A minibinder for an ADP-ribosyl-(dinitrogen reductase) hydrolase, edit by edit

A phenylalanine on a surface loop sat in the middle of the binding site on this target, an ADP-ribosyl-(dinitrogen reductase) hydrolase from Pseudomonadota. Around it lay more aromatic side chains and a rim rich in acidic ones. The binder was a 72-residue minibinder with two helices and a short N-terminal tail.

Target sequence: MSGENDDPFLISARVRQKLADKHNVVPAEVEQCFLNFNGSQFLEDEREEHRTDPSTKWFISETDSGRLLKICFMFYEDRQKFAIKSAFEPNKAEIEMFFKAK

Starting binder sequence: QKLISKEENKKIMKRLVRFMFRKYKRLLKEYEELLERNDGGMSPNEPIIRIGKKLRRFRRAFRRFLNNLFNQ

Predicted complex (target, then binder):
Amino acid sequence: MSGENDDPFLISARVRQKLADKHNVVPAEVEQCFLNFNGSQFLEDEREEHRTDPSTKWFISETDSGRLLKICFMFYEDRQKFAIKSAFEPNKAEIEMFFKAK
Amino acid sequence: QKLISKEENKKIMKRLVRFMFRKYKRLLKEYEELLERNDGGMSPNEPIIRIGKKLRRFRRAFRRFLNNLFNQ
């Protein structure tokens, strides 16, 4: 079937296992957060020790059930894919940082 | 921690808009198939109403994403 070539999200087996084991997050919740994103722009981490290529970007959004998640991803422009790095319930400081950003 | 550039944000949003549009078209096709099944029936049933609500949610989200792309 054609759906796999159209799927913009790359979630490796290692990441999928980490999300399930550490955070009780499933891939469907990650997709929901992208679709439910009600902000204007994504953020990135500028700290040198956390630099990746492409840069790691993040945002906070809700699943369809209202669960609040911080999603961390890299965007590979050449393949038009989002490589998911992490997804978990954010702490209060992270929530405040996200909603204060312009 | 800072906002990504507007140019990079546009690239990401364009990809998400394409994904949303594809999912919208698939959901719309499912809705039309359910309507054909009930074409000889009376009123919309619960699955048809539920899909209709999803379609409206997608249209609102789609407008929001497009506004983010073009209000630069």

That phenylalanine was the target's F42. The binder's tail ran alongside target residues 41 to 46, its first helix crossed F42 and the neighboring aromatics, and its second helix met the stretch from L35 to S40. Nothing was measured in a lab: every structure and every effect on binding was computed. Each candidate was built on the best design so far, called the parent, and compared with it. Edits always refer to binder residues.

Candidate 1. The predicted effect of I4F, E8D and F19W together was a reduction in binding. In the tail, F4 lost the backbone hydrogen bonds that I4 had made with the target's Q41 and F42. In the first helix, the shorter D8 gave up the salt bridge to target K57, while W19 kept the same partners as F19. The losses suggested trouble near the tail, but no single edit could be blamed. The parent stayed.

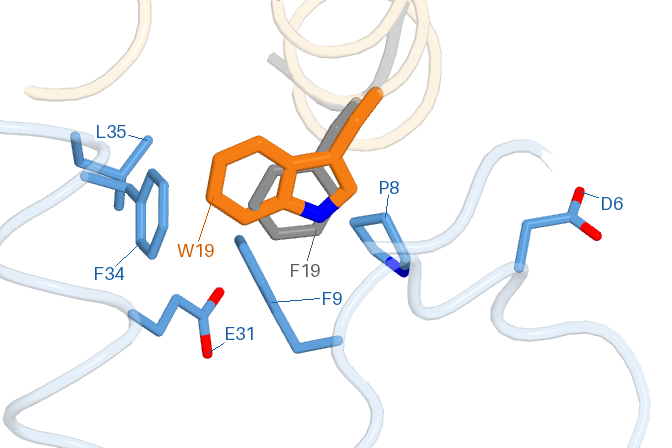
F19W beside target P8, F9, E31 and L35, with the old side chain gray, the new one orange and target residues blue. The close-ups each come from a single predicted structure, whose polar contacts are dashed; only those that persist from model to model count as bonds in the text.

Candidate 2. After N9F, the binder was expected to hold the target about as tightly as the parent did. N9, in the first helix, had hydrogen bonded to the backbone of target S40 and F42. The ring instead lay against target F37, S40, Q41 and F42, so added packing may have made up for the missing bonds. The edit was not kept.

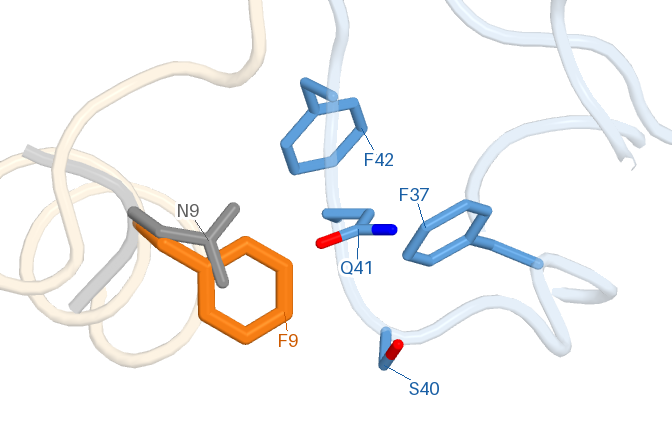
N9F with target F37, S40, Q41 and F42.

Candidate 3. Bearing K11A, the binder had essentially unchanged predicted affinity. This first-helix lysine had formed a salt bridge with target E77, which alanine only grazed. Exposed charge pairs often contribute little because water competes for both partners, and that may have applied here. The parent was retained.

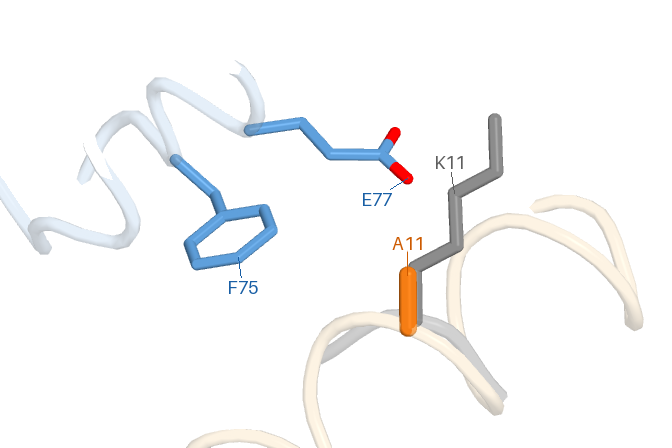
K11A near target F75 and E77.

Candidate 4. Relative to the parent, R57S gave a roughly equivalent binder in the model. From the second helix, R57 had reached target N36 with a hydrogen bond and D64 with a salt bridge. Serine made no lasting contact, so those links appeared dispensable. The edit was left behind.

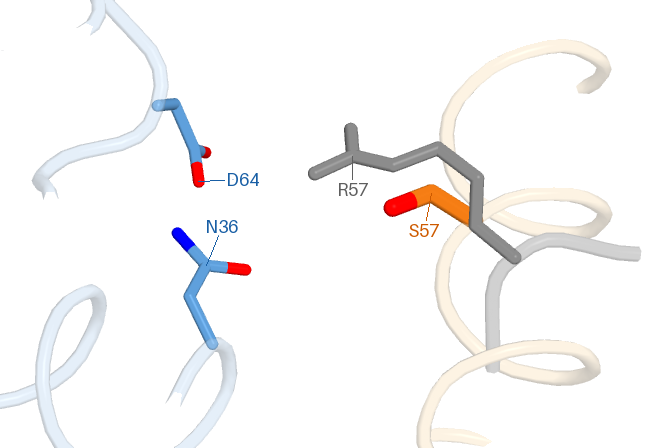
R57S with target N36 and D64.

Candidate 5. K6W, E8Q and R15S, all in the first helix, were together predicted to be neutral for binding. Position 6 still only brushed target Q41, and Q8 touched target K57 without a salt bridge. S15 lost the arginine's reach to target D6 and P8 but still met F75, Q80 and F82. Binder R26 gained a salt bridge to target D6 as R22 lost one, so compensation was possible. None of the edits was kept.

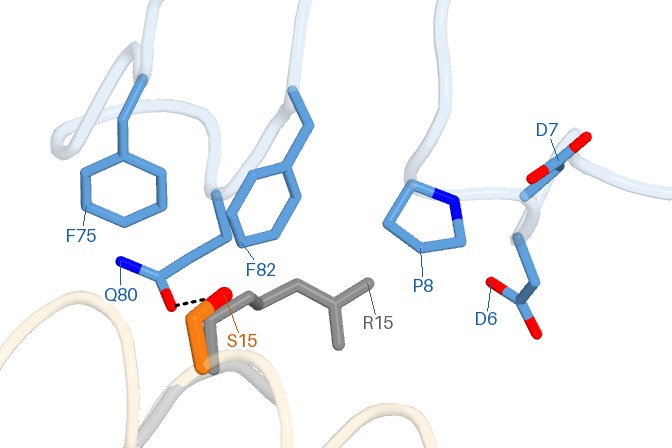
R15S among target D6, P8, F75, Q80 and F82.

Candidate 6. Following N9Q, the complex showed about the same computed binding. The longer amide preserved the hydrogen bonds to the backbone of target S40 and F42 and also reached G39. That extra bond brought no clear benefit, and N9 remained.

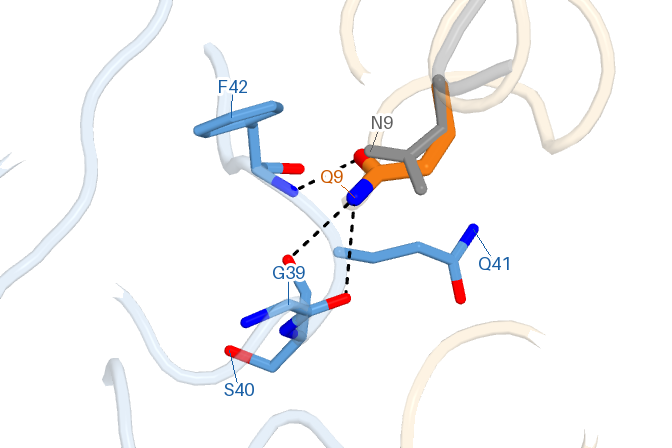
N9Q beside target G39, S40, Q41 and F42.

Candidate 7. The effect of R18E on predicted binding was neutral. Both side chains at this first-helix position made only glancing contact with target Q80, which probably explained why even reversing the charge was tolerated. The parent did not change.

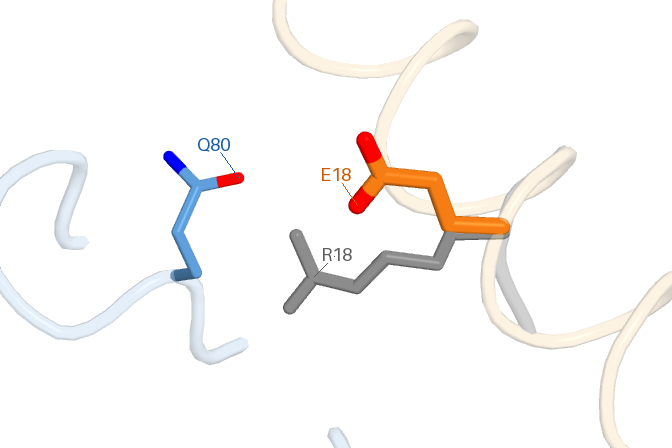
R18E near target Q80.

Candidate 8. After L16R, the binder was predicted to hold on more loosely. L16, in the first helix, had nestled among target F34, F42 and F82. Arginine traded that packing for contact with target F37 and hydrogen bonds to the backbone of F34, L35 and F37. These were probably poor payment for placing a polar, charged group among aromatic rings. The edit was discarded.

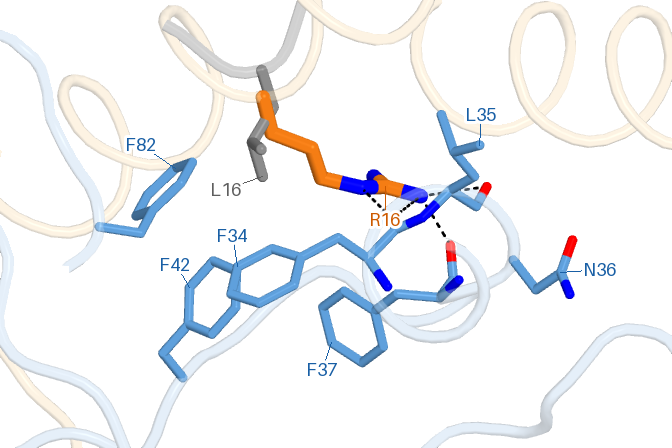
L16R among target F34, L35, F37, F42 and F82.

Candidate 9. With R18T, the binder's modelled affinity stayed about level. Threonine lost even the faint contact with target Q80. As with glutamate, the result suggested that position 18 contributed little in this parent, which was kept.

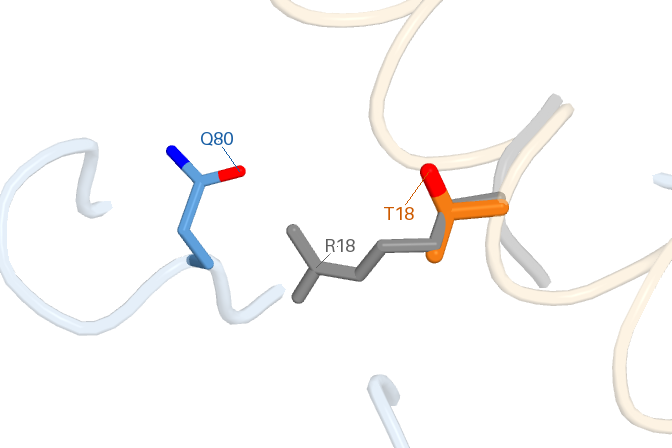
R18T and target Q80.

Candidate 10. Relative to the parent, I4D made a poorer binder by prediction. I4 had tied the tail to target Q41 and F42 through its backbone while packing against F42, L43, E44 and K57. Aspartate held none of these contacts, and binder Q1 also came away from target W58 and M97. A short acid probably suited neither the nonpolar surface nor the nearby E44. I4 stayed.

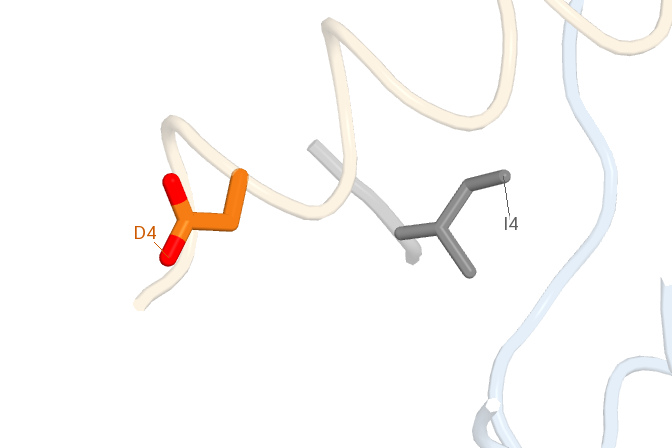
I4D, with the old binder laid onto the new pose and no target residue close enough to draw.

Candidate 11. Q1V was neutral for computed binding. At the tip of the tail, glutamine had hydrogen bonded to target W58 and touched D45 and M97. Valine settled against target L43, M97 and A101, apparently an even exchange of polar for nonpolar contact. It was not adopted.

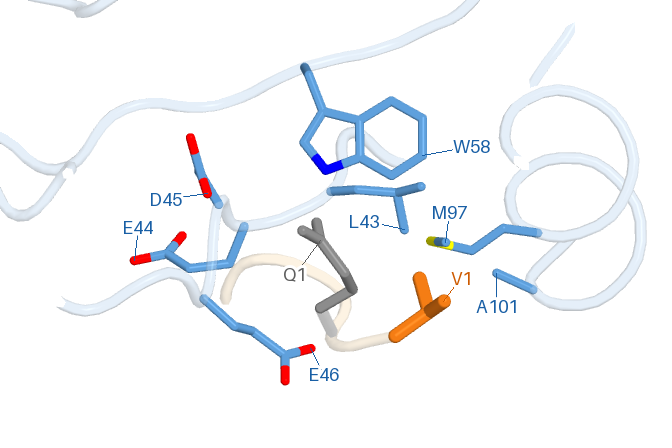
Q1V with target L43, D45, W58, M97 and A101.

Candidate 12. Following K2Q, F19Q and K23L, predicted binding was severely impaired. Q2 kept the backbone bond to target E44 but lost the salt bridge to E46, and L23 lost the one to E31. F19 had spread across target P8, F9, E31 and L35, whereas Q19 touched only P8. Removing that ring from a largely nonpolar patch was a plausible cause, though it was not tested alone. The parent stood.

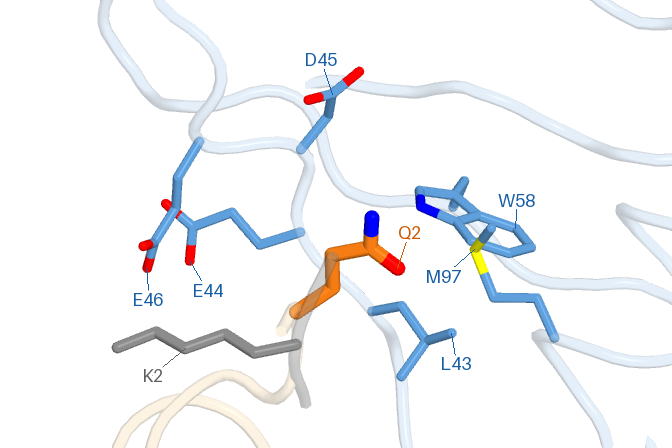
K2Q near target L43, E44, D45 and E46.

Candidate 13. The predicted effect of K2I, K23A and F70A was an improvement. In the tail, I2 kept the backbone bond to target E44 and the packing on E44 and E46, without the salt bridge. In the first helix, A23 replaced a salt bridge to target E31 with packing on L35. Position 70, in the second helix, had no lasting target contact before or after. Credit could not be divided, but the same salt bridges had vanished in candidate 12, making F19Q a likelier suspect there. This design became the parent.

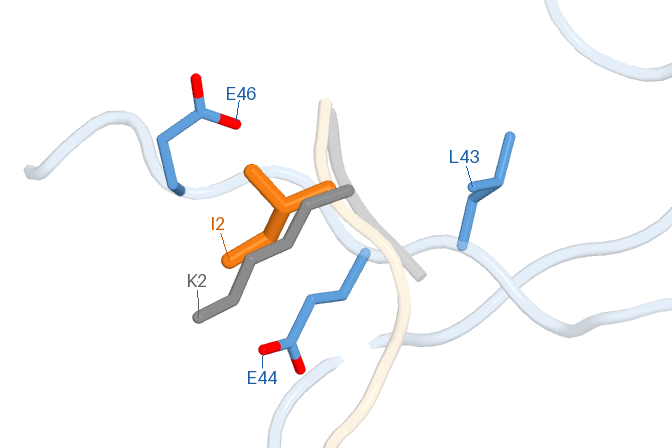
K2I beside target L43, E44 and E46.

Candidate 14. After N68L, the binder was predicted to grip more tightly than its new parent. In that parent, N68 of the second helix had hydrogen bonded to the backbone of target N38 and rested on G39. Leucine merely skimmed target S40, so its own contacts did not explain the gain. Binder I4 and N9 recovered hydrogen bonds to target Q41 and S40 respectively, hinting at better seating on the loop. N68L was carried forward.

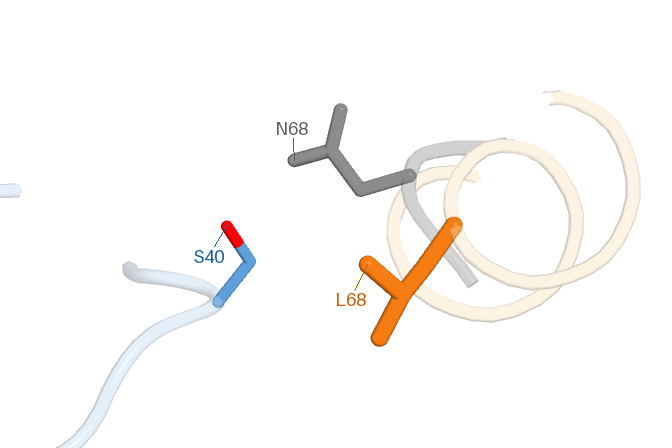
N68L near target S40, with the old binder laid onto the new pose.

Candidate 15. Bearing N9E, L16F and R22K, the binder was expected to bind much less strongly. E9 lost all steady contact with the target loop, and binder I4 lost its backbone bonds there. F16 still touched target F34 and F37, as L16 now did, and K22 kept the salt bridge to target D6. Glutamate cannot donate hydrogen bonds to backbone carbonyls as an amide can, making N9E a suspect, though the bulk of F16 could also have mattered. All were dropped.

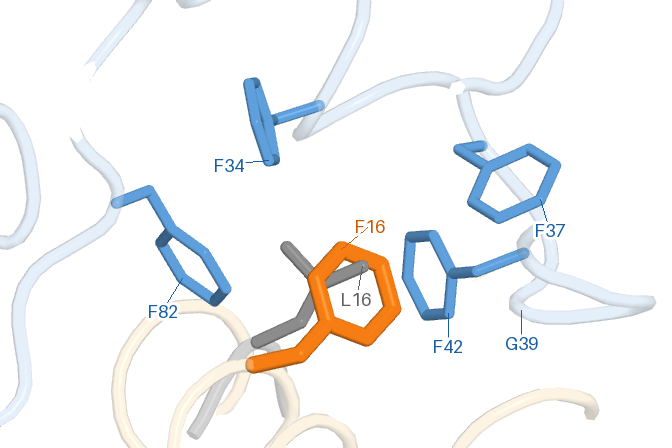
L16F among target F34, F37, F42 and F82.

Candidate 16. Relative to the parent, E7R, N9Q and R26E gave a far poorer predicted binder. Positions 7 and 26, in the first helix, had no stable target contact in either form, and Q9 kept the bonds to target S40 and F42. Binder M13 and L16 both lost touch with target F37. N9Q alone had been neutral on the starting design, and the edited residues' contacts did not account for the drop. The parent remained.

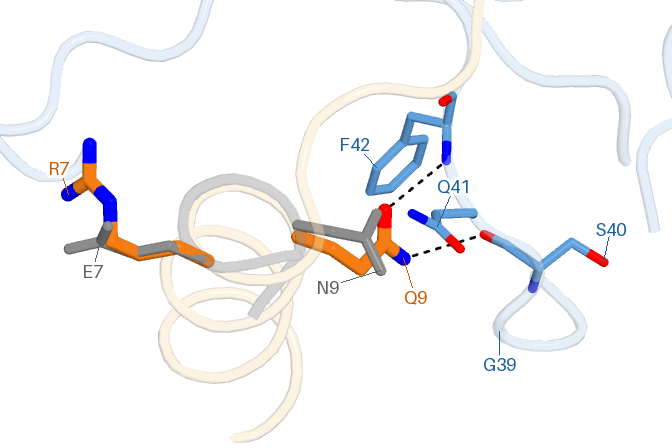
N9Q and E7R, with target G39, S40, Q41 and F42.

Candidate 17. L16H was strongly unfavorable for modelled binding. Histidine kept the contacts with target F34 and F37 and added a hydrogen bond to the F34 backbone, but binder I4, M13 and R64 each lost a link to the target loop. As with arginine, a polar group seemed ill suited to this aromatic hollow even when it found a bonding partner. L16 was retained.

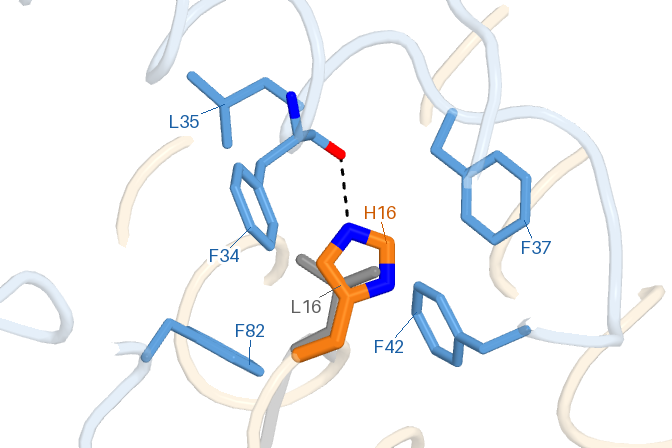
L16H among target F34, L35, F37, F42 and F82.

Candidate 18. Following L3F, N9Q and F65L, computed binding was greatly impaired. In the tail, F3 added target A101 to its contacts with Q41 and L43. Q9 kept its loop hydrogen bonds, and L65, in the second helix, gained contact with target F37. However, binder M13 came off target S40 and F42, so the edits may have disturbed the central packing. N9Q had now featured in two large drops on this parent, neither of which isolated it. The set was rejected.

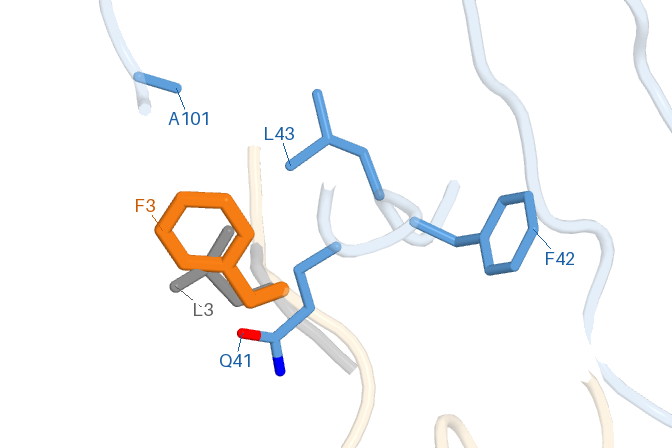
L3F with target Q41, F42, L43 and A101.

Candidate 19. The effect of A61N was a reduction in predicted binding. A61, in the second helix, had made no lasting target contact. Asparagine hydrogen bonded to the backbone of target L35 and F37, while binder M13 and L16 lost their packing on F37. The larger side chain may have pushed the loop away from the first helix. A61 stayed.

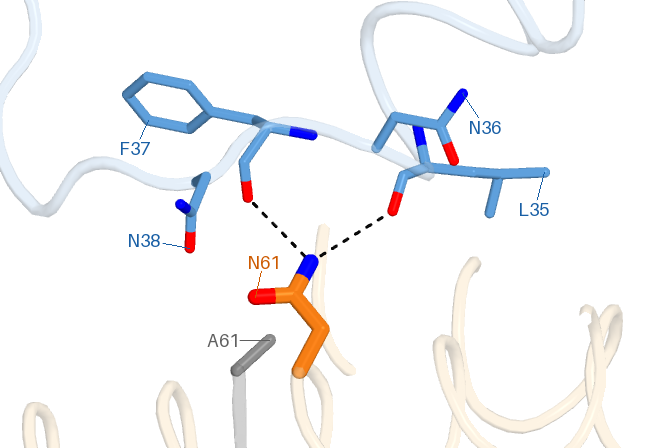
A61N beside target L35, N36, F37 and N38.

The best design was candidate 14, carrying K2I, K23A, N68L and F70A. It was predicted to bind far better than the starting design, with a confidently modelled interface.

Final binder sequence: QILISKEENKKIMKRLVRFMFRAYKRLLKEYEELLERNDGGMSPNEPIIRIGKKLRRFRRAFRRFLNLLANQ

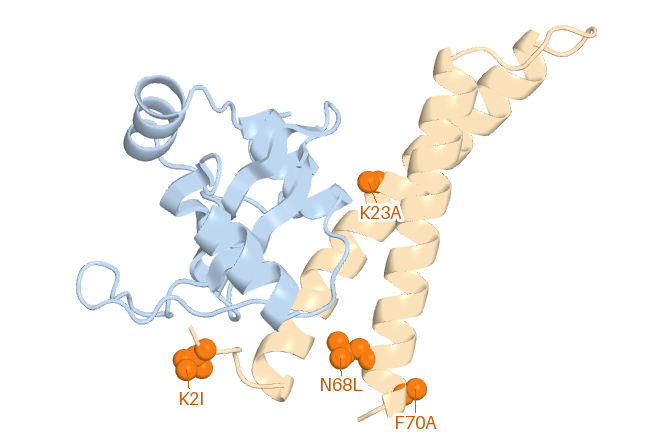
The final complex, with the target pale blue, the binder pale orange and side chains that differ from the start as orange spheres.

For this target, the predictions favored a nonpolar helix face over the aromatic patch. Binder I12, M13 and L16 covered target F34, F37, F42, F73, F75 and F82, while F19 covered P8, F9 and L35. Leucine at 16 was preferred to arginine or histidine. The support for a ring at 19 came only from combined edits, and I12 and M13 were never varied.

The predictions also favored a tail paired with the backbone of target F42 and E44, with isoleucine at binder position 4. Position 9 accepted asparagine, glutamine or phenylalanine on the starting design, though asparagine was the safest choice later. In the second helix, where R64 bonded to the target loop, alanine was preferred to asparagine at 61, and leucine to asparagine at 68. Salt bridges from binder positions 2, 11, 23 and 57 appeared expendable.

The changes to avoid, by these predictions, were an acid at 4, polar side chains at 16, and new hydrogen bonds gained at the expense of packing on the target's phenylalanines.